# A minibinder along a strand and helix of an EFG/EF2 domain protein

The starting design is a 69-residue minibinder that lays its third strand along a strand of the target and rests its first helix against a neighbouring target helix. The target is a translation elongation factor EFG/EF2 domain-containing protein from Actinomycetes, possibly a single domain of it. All structures and changes in binding described here come from computation, not from measurement.

Target sequence: MNTEPRTFPPRPIRGLRARFVRQFSCPSDFADVTVDFEPWEDGFTFEVDREATVVNDPGPRELAAYHAALAAGMREELAELAESASGGGLVVAVAVVVRRTVVHDVDSHAGAFHRAGRLVVREAFDQAYGGPSRPERRRAAPSR

Starting binder sequence: MVRVTIRPDGDYVRVVYEEGNDRTVIREPREYERDLVEAVRDGLLRRYTGRVVVRQRPDRPDTYELVIQ

A model of the two together, with the target as the first chain:
Amino acid sequence: MNTEPRTFPPRPIRGLRARFVRQFSCPSDFADVTVDFEPWEDGFTFEVDREATVVNDPGPRELAAYHAALAAGMREELAELAESASGGGLVVAVAVVVRRTVVHDVDSHAGAFHRAGRLVVREAFDQAYGGPSRPERRRAAPSR
Amino acid sequence: MVRVTIRPDGDYVRVVYEEGNDRTVIREPREYERDLVEAVRDGLLRRYTGRVVVRQRPDRPDTYELVIQ
Repeated sequence: MNTEPRTFPPRPIRGLRARFVRQFSCPSDFADVTVDFEPWEDGFTFEVDREATVVNDPGPRELAAYHAALAAGMREELAELAESASGGGLVVAVAVVVRRTVVHDVDSHAGAFHRAGRLVVREAFDQAYGGPSRPERRRAAPSR
Repeated sequence: MVRVTIRPDGDYVRVVYEEGNDRTVIREPREYERDLVEAVRDGLLRRYTGRVVVRQRPDRPDTYELVIQ
């Protein structure tokens, strides 16, 4: 029927929180972010709000590294979603605004924020197009 | 080719990552400007082999450019 590409996001998605926390692994991981997805010009723009909350602020050098990793994870997930779009495709036209960053002084690192970026995009996409009615997947093997 | 450009943009600093055909624009609070040059340099050194060259643009002295060579 309609073959036009979908545009992400189709509407503002605000206050979306993603936590990536792994305990009982080595190394441990911690990243906890809250972001908005705003419709914007074609492409991917990422902004850290001047009024954003930072919990356990590690300083701007480490925060910048975490923000860059978060953005990279988001872009990676969007690229995968765009690649797997079967209909008319996916057009990314988004401004991401970071509202809150929670850091753990031992467990936080760029890799954790990269994973949080992938997760928050997946959640945003599910809210926009798929949502909670999808069947639960089986859990991974315990050794994971 | 990997290139990162850092310049002030009002109350923000604008960081543009270019890698091949990929372009990512990140805006950080202006207060982060000094730390951003070093944060980006450190990140590039961890991800890539080669030298990171940091220079100011002659036509825009408030702009830093970081390139992998």

Binder Val25 and Arg27 pair through backbone hydrogen bonds with the target strand at Phe46 and Val48, while binder Ile26 sits against target Phe46, Ala68 and Ala71. Near one end of the pairing, binder Asp22 and Thr24 engage target Arg75. Near the other, binder Asp11 and Tyr12 meet target Arg50. The binder helix presents Tyr32, Asp35, Ala39 and Asp42 to the patch around target Pro60, Arg61 and Leu63.

## The second strand and the helix face

Tyr12Arg, in the binder's second strand, is predicted to be very harmful relative to the parent, meaning the best design so far. The tyrosine lies against target Glu47 and Arg50, hydrogen bonding to the glutamate and to the arginine's backbone. The new arginine keeps only the contact with Arg50, and binder Asp11 stops packing there. Losing the ring while bringing like charges together probably explains the cost. The edit is dropped.

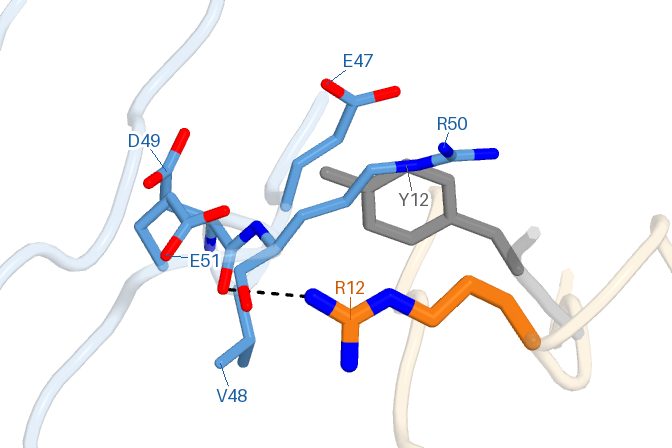
Tyr12Arg, with the old side chain in gray, the new one in orange, and target residues Glu47 through Glu51 in blue. Throughout, dashed lines are the polar contacts of just the one model drawn; the text counts only contacts that most of the models share.

The variant combining Tyr12Asn with the helix edit Asp35Ile is also predicted to be very harmful. In the parent, Tyr12 spans target Glu47 and Arg50, and Asp35 rests on target Pro60 and Arg61. The variant cannot be placed reliably on the target, so its new contacts are unknown and neither edit can be blamed alone.

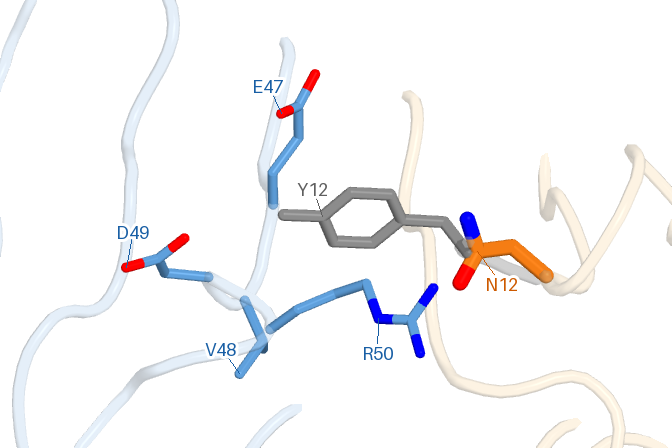
Tyr12Asn beside target Glu47, Val48, Asp49 and Arg50.

Together, Asp22Ser and Tyr32Ser are predicted to do severe harm. They remove the third-strand carboxylate that pairs with target Arg75 and the helix ring that covers target Pro60 and Leu63. Serine offers neither the charge nor the bulk, but with no dependable model of the complex, the share of each edit stays open.

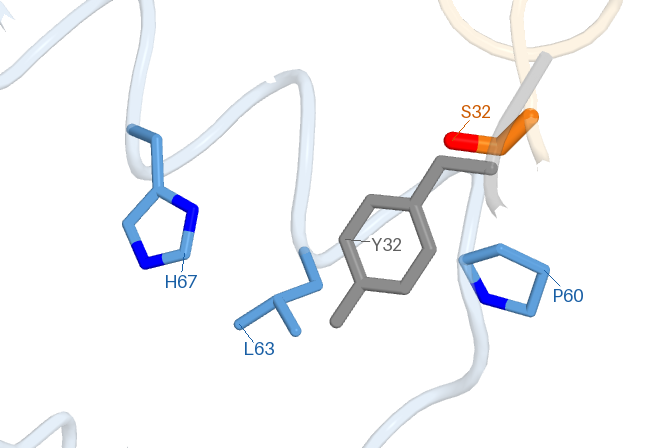
Tyr32Ser near target Pro60, Leu63 and His67.

For Tyr12Lys with Tyr32Asn, the prediction is again strongly harmful. The rings facing target Glu47 and Pro60 give way to polar side chains, and no trustworthy binding arrangement emerges. Lost aromatic packing is a plausible cause, at either site or both. The starting design remains the parent.

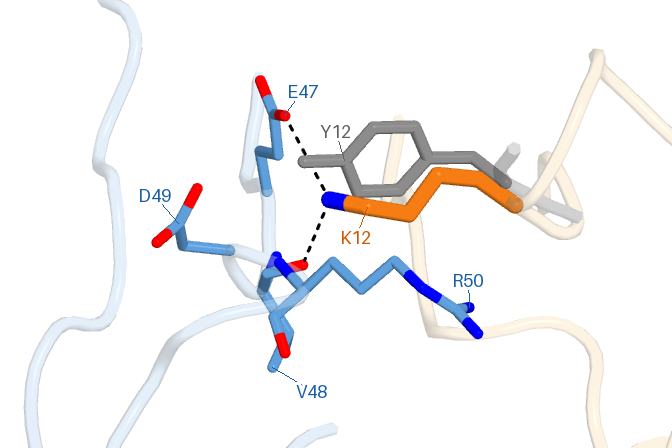
Tyr12Lys alongside target residues Glu47 through Arg50.

Asp35Tyr is predicted to be helpful. The aspartate contacts target Pro60 and Arg61, whereas the tyrosine settles on Pro60. Aromatic faces often stack well on proline rings, which may suit this spot better than a charged group does. The gain comes even though binder Thr24 stops packing against target Arg75, and binder Glu28 against target Val48. This variant becomes the parent.

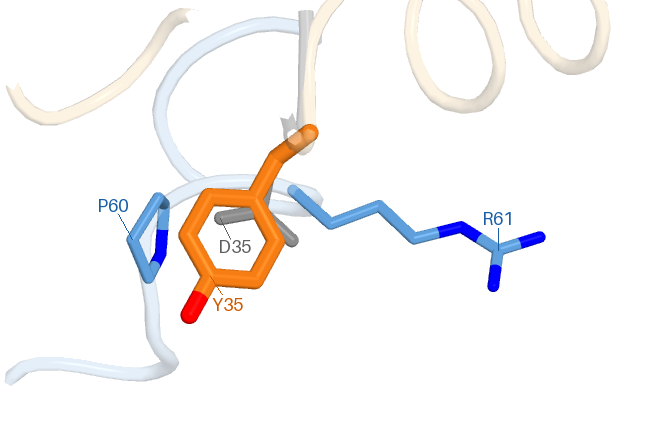
Asp35Tyr with target Pro60 and Arg61.

## Along the paired strand

In the binder's third strand, Val25Met is predicted to be very harmful. Methionine retains the backbone hydrogen bonding to target Phe46 and adds packing against target Thr45, so the contacts do not explain the loss. One possibility is that valine, which branches at its beta carbon, better supports the extended shape needed for strand pairing.

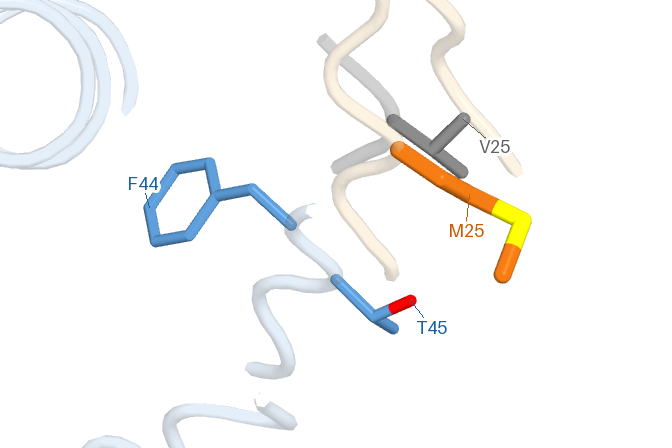
Val25Met next to target Phe44 and Thr45.

Asp22Glu is predicted to be harmless, leaving binding about where it is. Either acid lies against target Arg75 and forms a salt bridge with it, suggesting that the flexible arginine accommodates the extra length. With no gain, the parent keeps its aspartate.

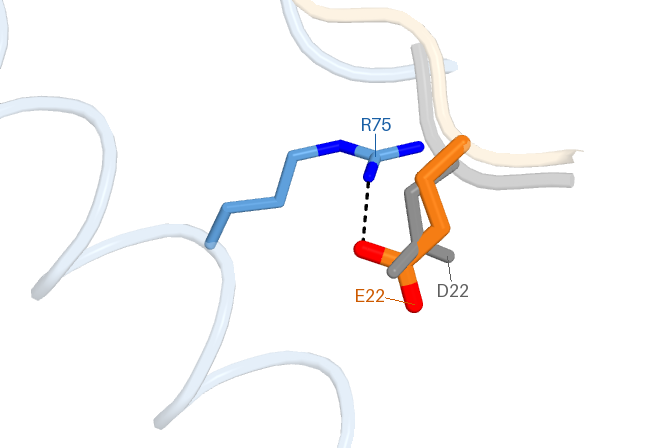
Asp22Glu and target Arg75.

Val25His comes out as harmful in the prediction, though less so than methionine. The backbone link to target Phe46 persists, and again the contacts offer no explanation. Neither replacement is beta-branched, which fits the idea that valine helps by shaping the binder's own strand. Valine stays.

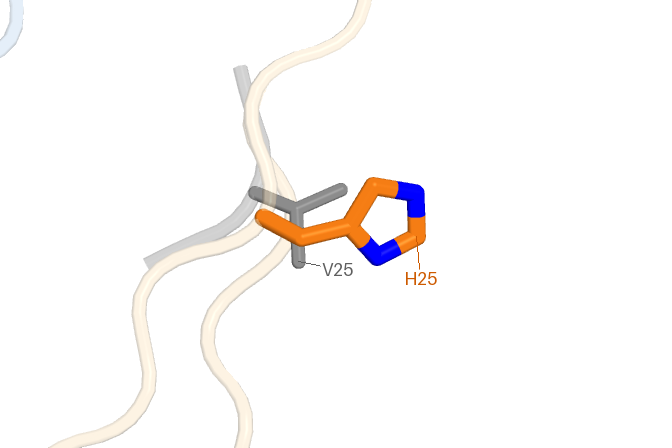
Val25His, with no target residue near enough to be drawn.

A large harmful effect is predicted for Pro29Met, at the end of the same strand. The parent's proline nestles against target Val48 and Arg50, while methionine only grazes Arg50. Farther along, binder Val25 gains contacts with target Phe44 and Thr45, but binder Asp22 and Thr24 lose their polar bonds to target Arg75, and binder Tyr17 leaves target Ala68. The rigid proline may both fill its site and keep the strand aligned, and it is retained.

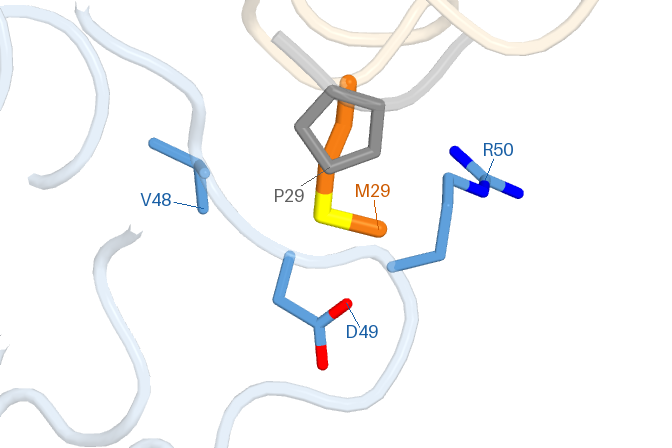
Pro29Met beside target Val48, Asp49 and Arg50.

## Around target His67 and Arg50

Tyr32Arg, in the binder helix, is predicted to be very harmful. Arginine gives up the tyrosine's packing with target Pro60 and Leu63, instead touching target Ala64 and hydrogen bonding to target His67. Binder Arg47 gains a salt bridge to target Glu76, but binder Asp11, Thr24 and Glu28 lose their polar bonds to target Arg50, Arg75 and His67, respectively. The nonpolar proline and leucine patch seems to prefer a ring to a charged chain.

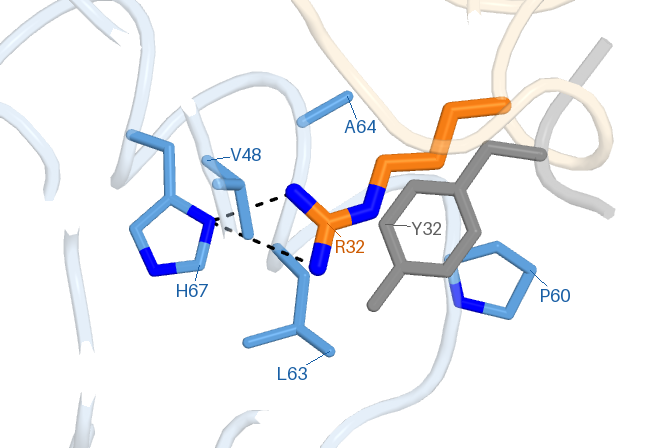
Tyr32Arg among target Val48, Pro60, Leu63, Ala64 and His67.

The single edit Tyr12Ser is predicted to be harmful. Serine makes no lasting contact with the target, where tyrosine hydrogen bonds to target Glu47 and covers both it and Arg50. Binder Arg27 also loses its salt bridge to that glutamate. The penalty is smaller than for Tyr12Arg on the earlier parent, perhaps because serine removes the ring without adding a repelling charge.

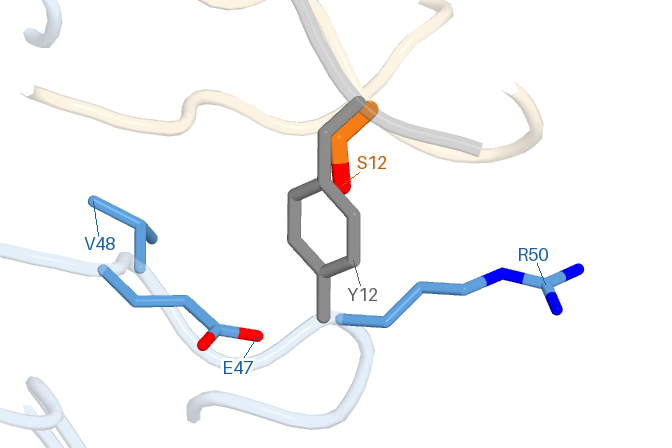
Tyr12Ser near target Glu47, Val48 and Arg50.

Glu31Gln, in the binder helix, is likewise predicted to be harmful. The glutamate only brushes target Arg50, and glutamine has no consistent partner on the target. So small a change in contacts does not account for the result.

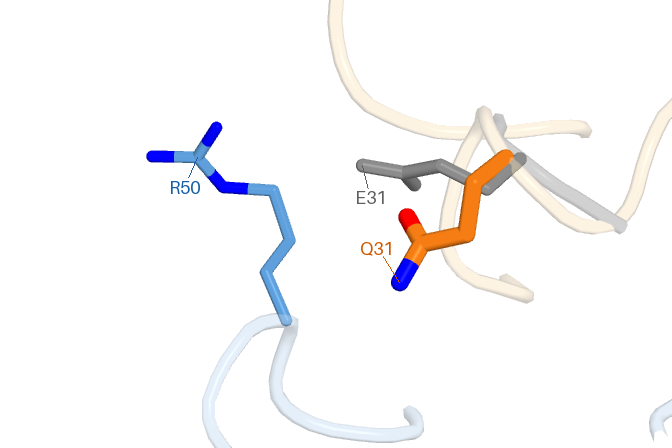
Glu31Gln with target Arg50.

At the same position, Glu31Ala is predicted to be harmless, about level with the parent. Alanine also lacks both the charge and the faint contact with target Arg50, so lost attraction alone is unlikely to explain the glutamine result. Neither edit is carried forward.

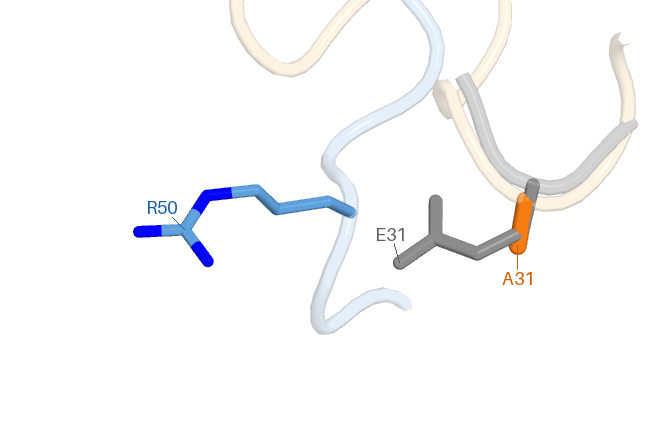
Glu31Ala with target Arg50.

## The third strand and its neighbours

Arg23Gln is predicted to be neutral. The arginine makes only glancing contact with target Arg75, while the variant gains a backbone hydrogen bond to that residue and packing against it from binder Thr24. Added contacts evidently need not improve predicted binding. The parent still carries only Asp35Tyr.

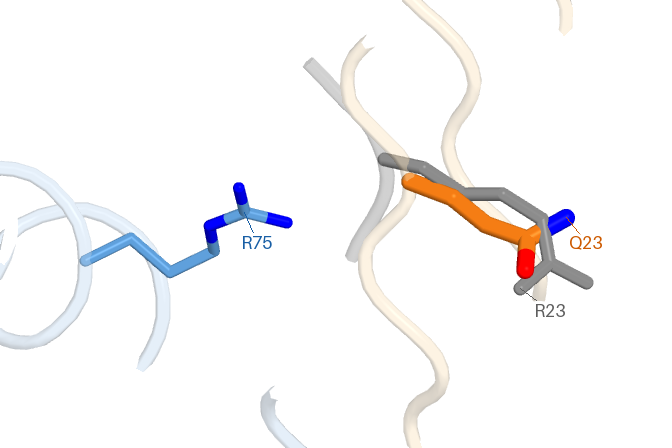
Arg23Gln beside target Arg75.

Pairing Tyr17Phe in the second strand with Leu36Pro in the helix is predicted to be very harmful. In the parent, Tyr17 rests on target Ala68 and Leu36 just reaches target Ala64. The variant's position on the target is too uncertain to interpret. Proline lacks the backbone hydrogen that a helix uses for bonding and could distort this one, although the edits are not tested separately.

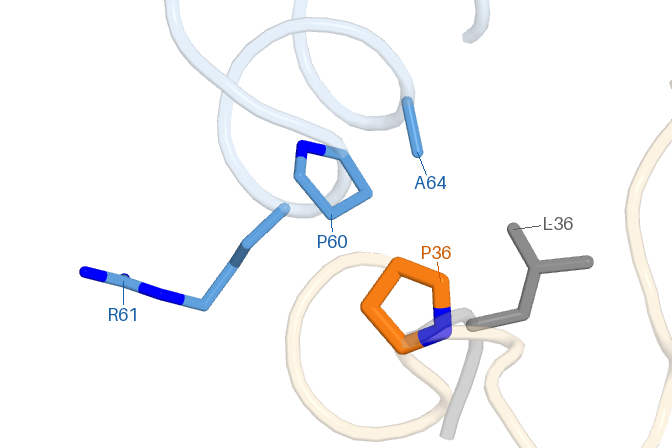
Leu36Pro near target Pro60, Arg61 and Ala64.

The prediction for Arg27Ile is severely harmful. The arginine pairs its backbone with target Phe46 and Val48, and its side chain runs along target Glu47 to form a salt bridge. With isoleucine, no reliable complex is modelled. Since isoleucine generally suits strands, the missing reach and positive charge are the likelier cause. Arginine stays.

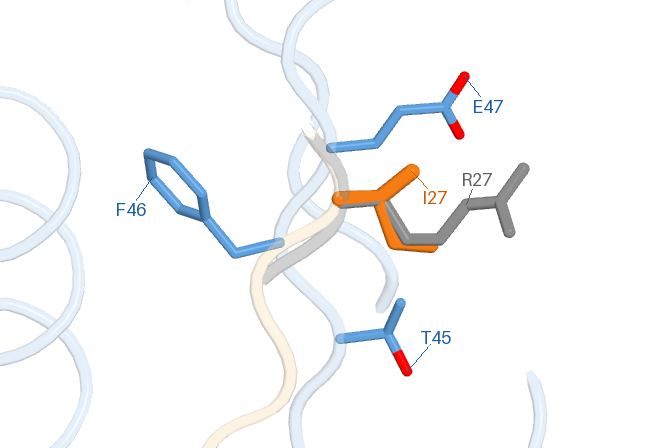
Arg27Ile opposite target Thr45, Phe46 and Glu47.

Asp22Ser with Glu28Gly is predicted to be helpful. Serine gives up the salt bridge to target Arg75, and glycine gives up the hydrogen bond and packing with target His67, making only slight contact with target Val48. Meanwhile, binder Glu19 takes over the salt bridge, binder Thr24 trades its hydrogen bond to Arg75 for packing, and binder Val25 gains backbone pairing with target Phe44. Binder Tyr17 and Ile26 lose contact with target Ala68.

The strand may be settling into a more extensive pairing, but neither edit can take the credit alone. Asp22Ser is at least tolerable here, which points tentatively to Tyr32Ser as the trouble in their earlier combination. Both new edits join Asp35Tyr in the parent.

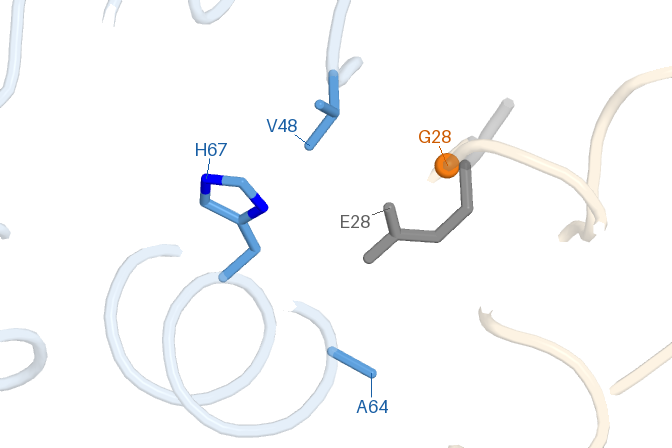
Glu28Gly with target Val48, Ala64 and His67.

On this parent, Gly28Leu is predicted to be helpful. Where glycine hardly reaches target Val48, leucine fits against both it and target Phe46. A hydrophobic side chain probably fills the space left by glycine and covers nonpolar surface on the target strand. The edit is kept.

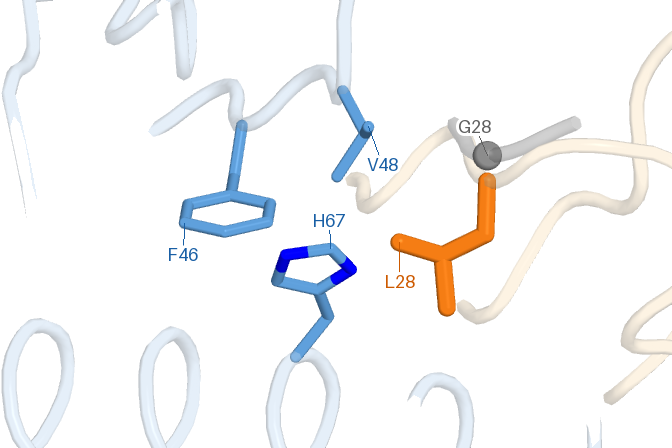
Gly28Leu among target Phe46, Val48 and His67.

## The whole interface

The best design overall carries Asp22Ser, Glu28Leu and Asp35Tyr. It is predicted to bind far better than the starting design, and its interface is modelled with confidence.

Final binder sequence: MVRVTIRPDGDYVRVVYEEGNSRTVIRLPREYERYLVEAVRDGLLRRYTGRVVVRQRPDRPDTYELVIQ

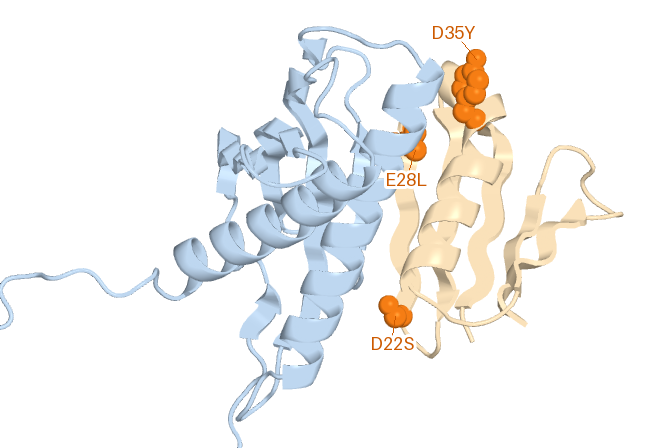
The final complex, with the target in pale blue, the binder in pale orange, and side chains that differ from the start as orange spheres.

The predictions favor a binder strand that pairs with target Phe44, Phe46 and Val48 through the backbones of binder residues 23, 25 and 27. Along that strand they favor valine at 25, arginine at 27 to meet target Glu47, and proline at 29 against target Val48. Leucine at 28 is preferred to glycine and joins binder Ile26 in covering target Phe46. The acid at binder position 22 appears dispensable, at least when position 28 also changes and binder Glu19 pairs with target Arg75.

Around the strand, the predictions favor binder tyrosines: at 12 over target Glu47 and Arg50, at 32 over target Pro60 and Leu63, and at 35 against target Pro60. Binder positions 23 and 31 accept glutamine and alanine, respectively, without predicted gain. The changes to avoid are small or charged replacements for the rings at 12 and 32, methionine or histidine at 25, isoleucine at 27, methionine at 29, glutamine at 31 and, probably, proline within the binder helix.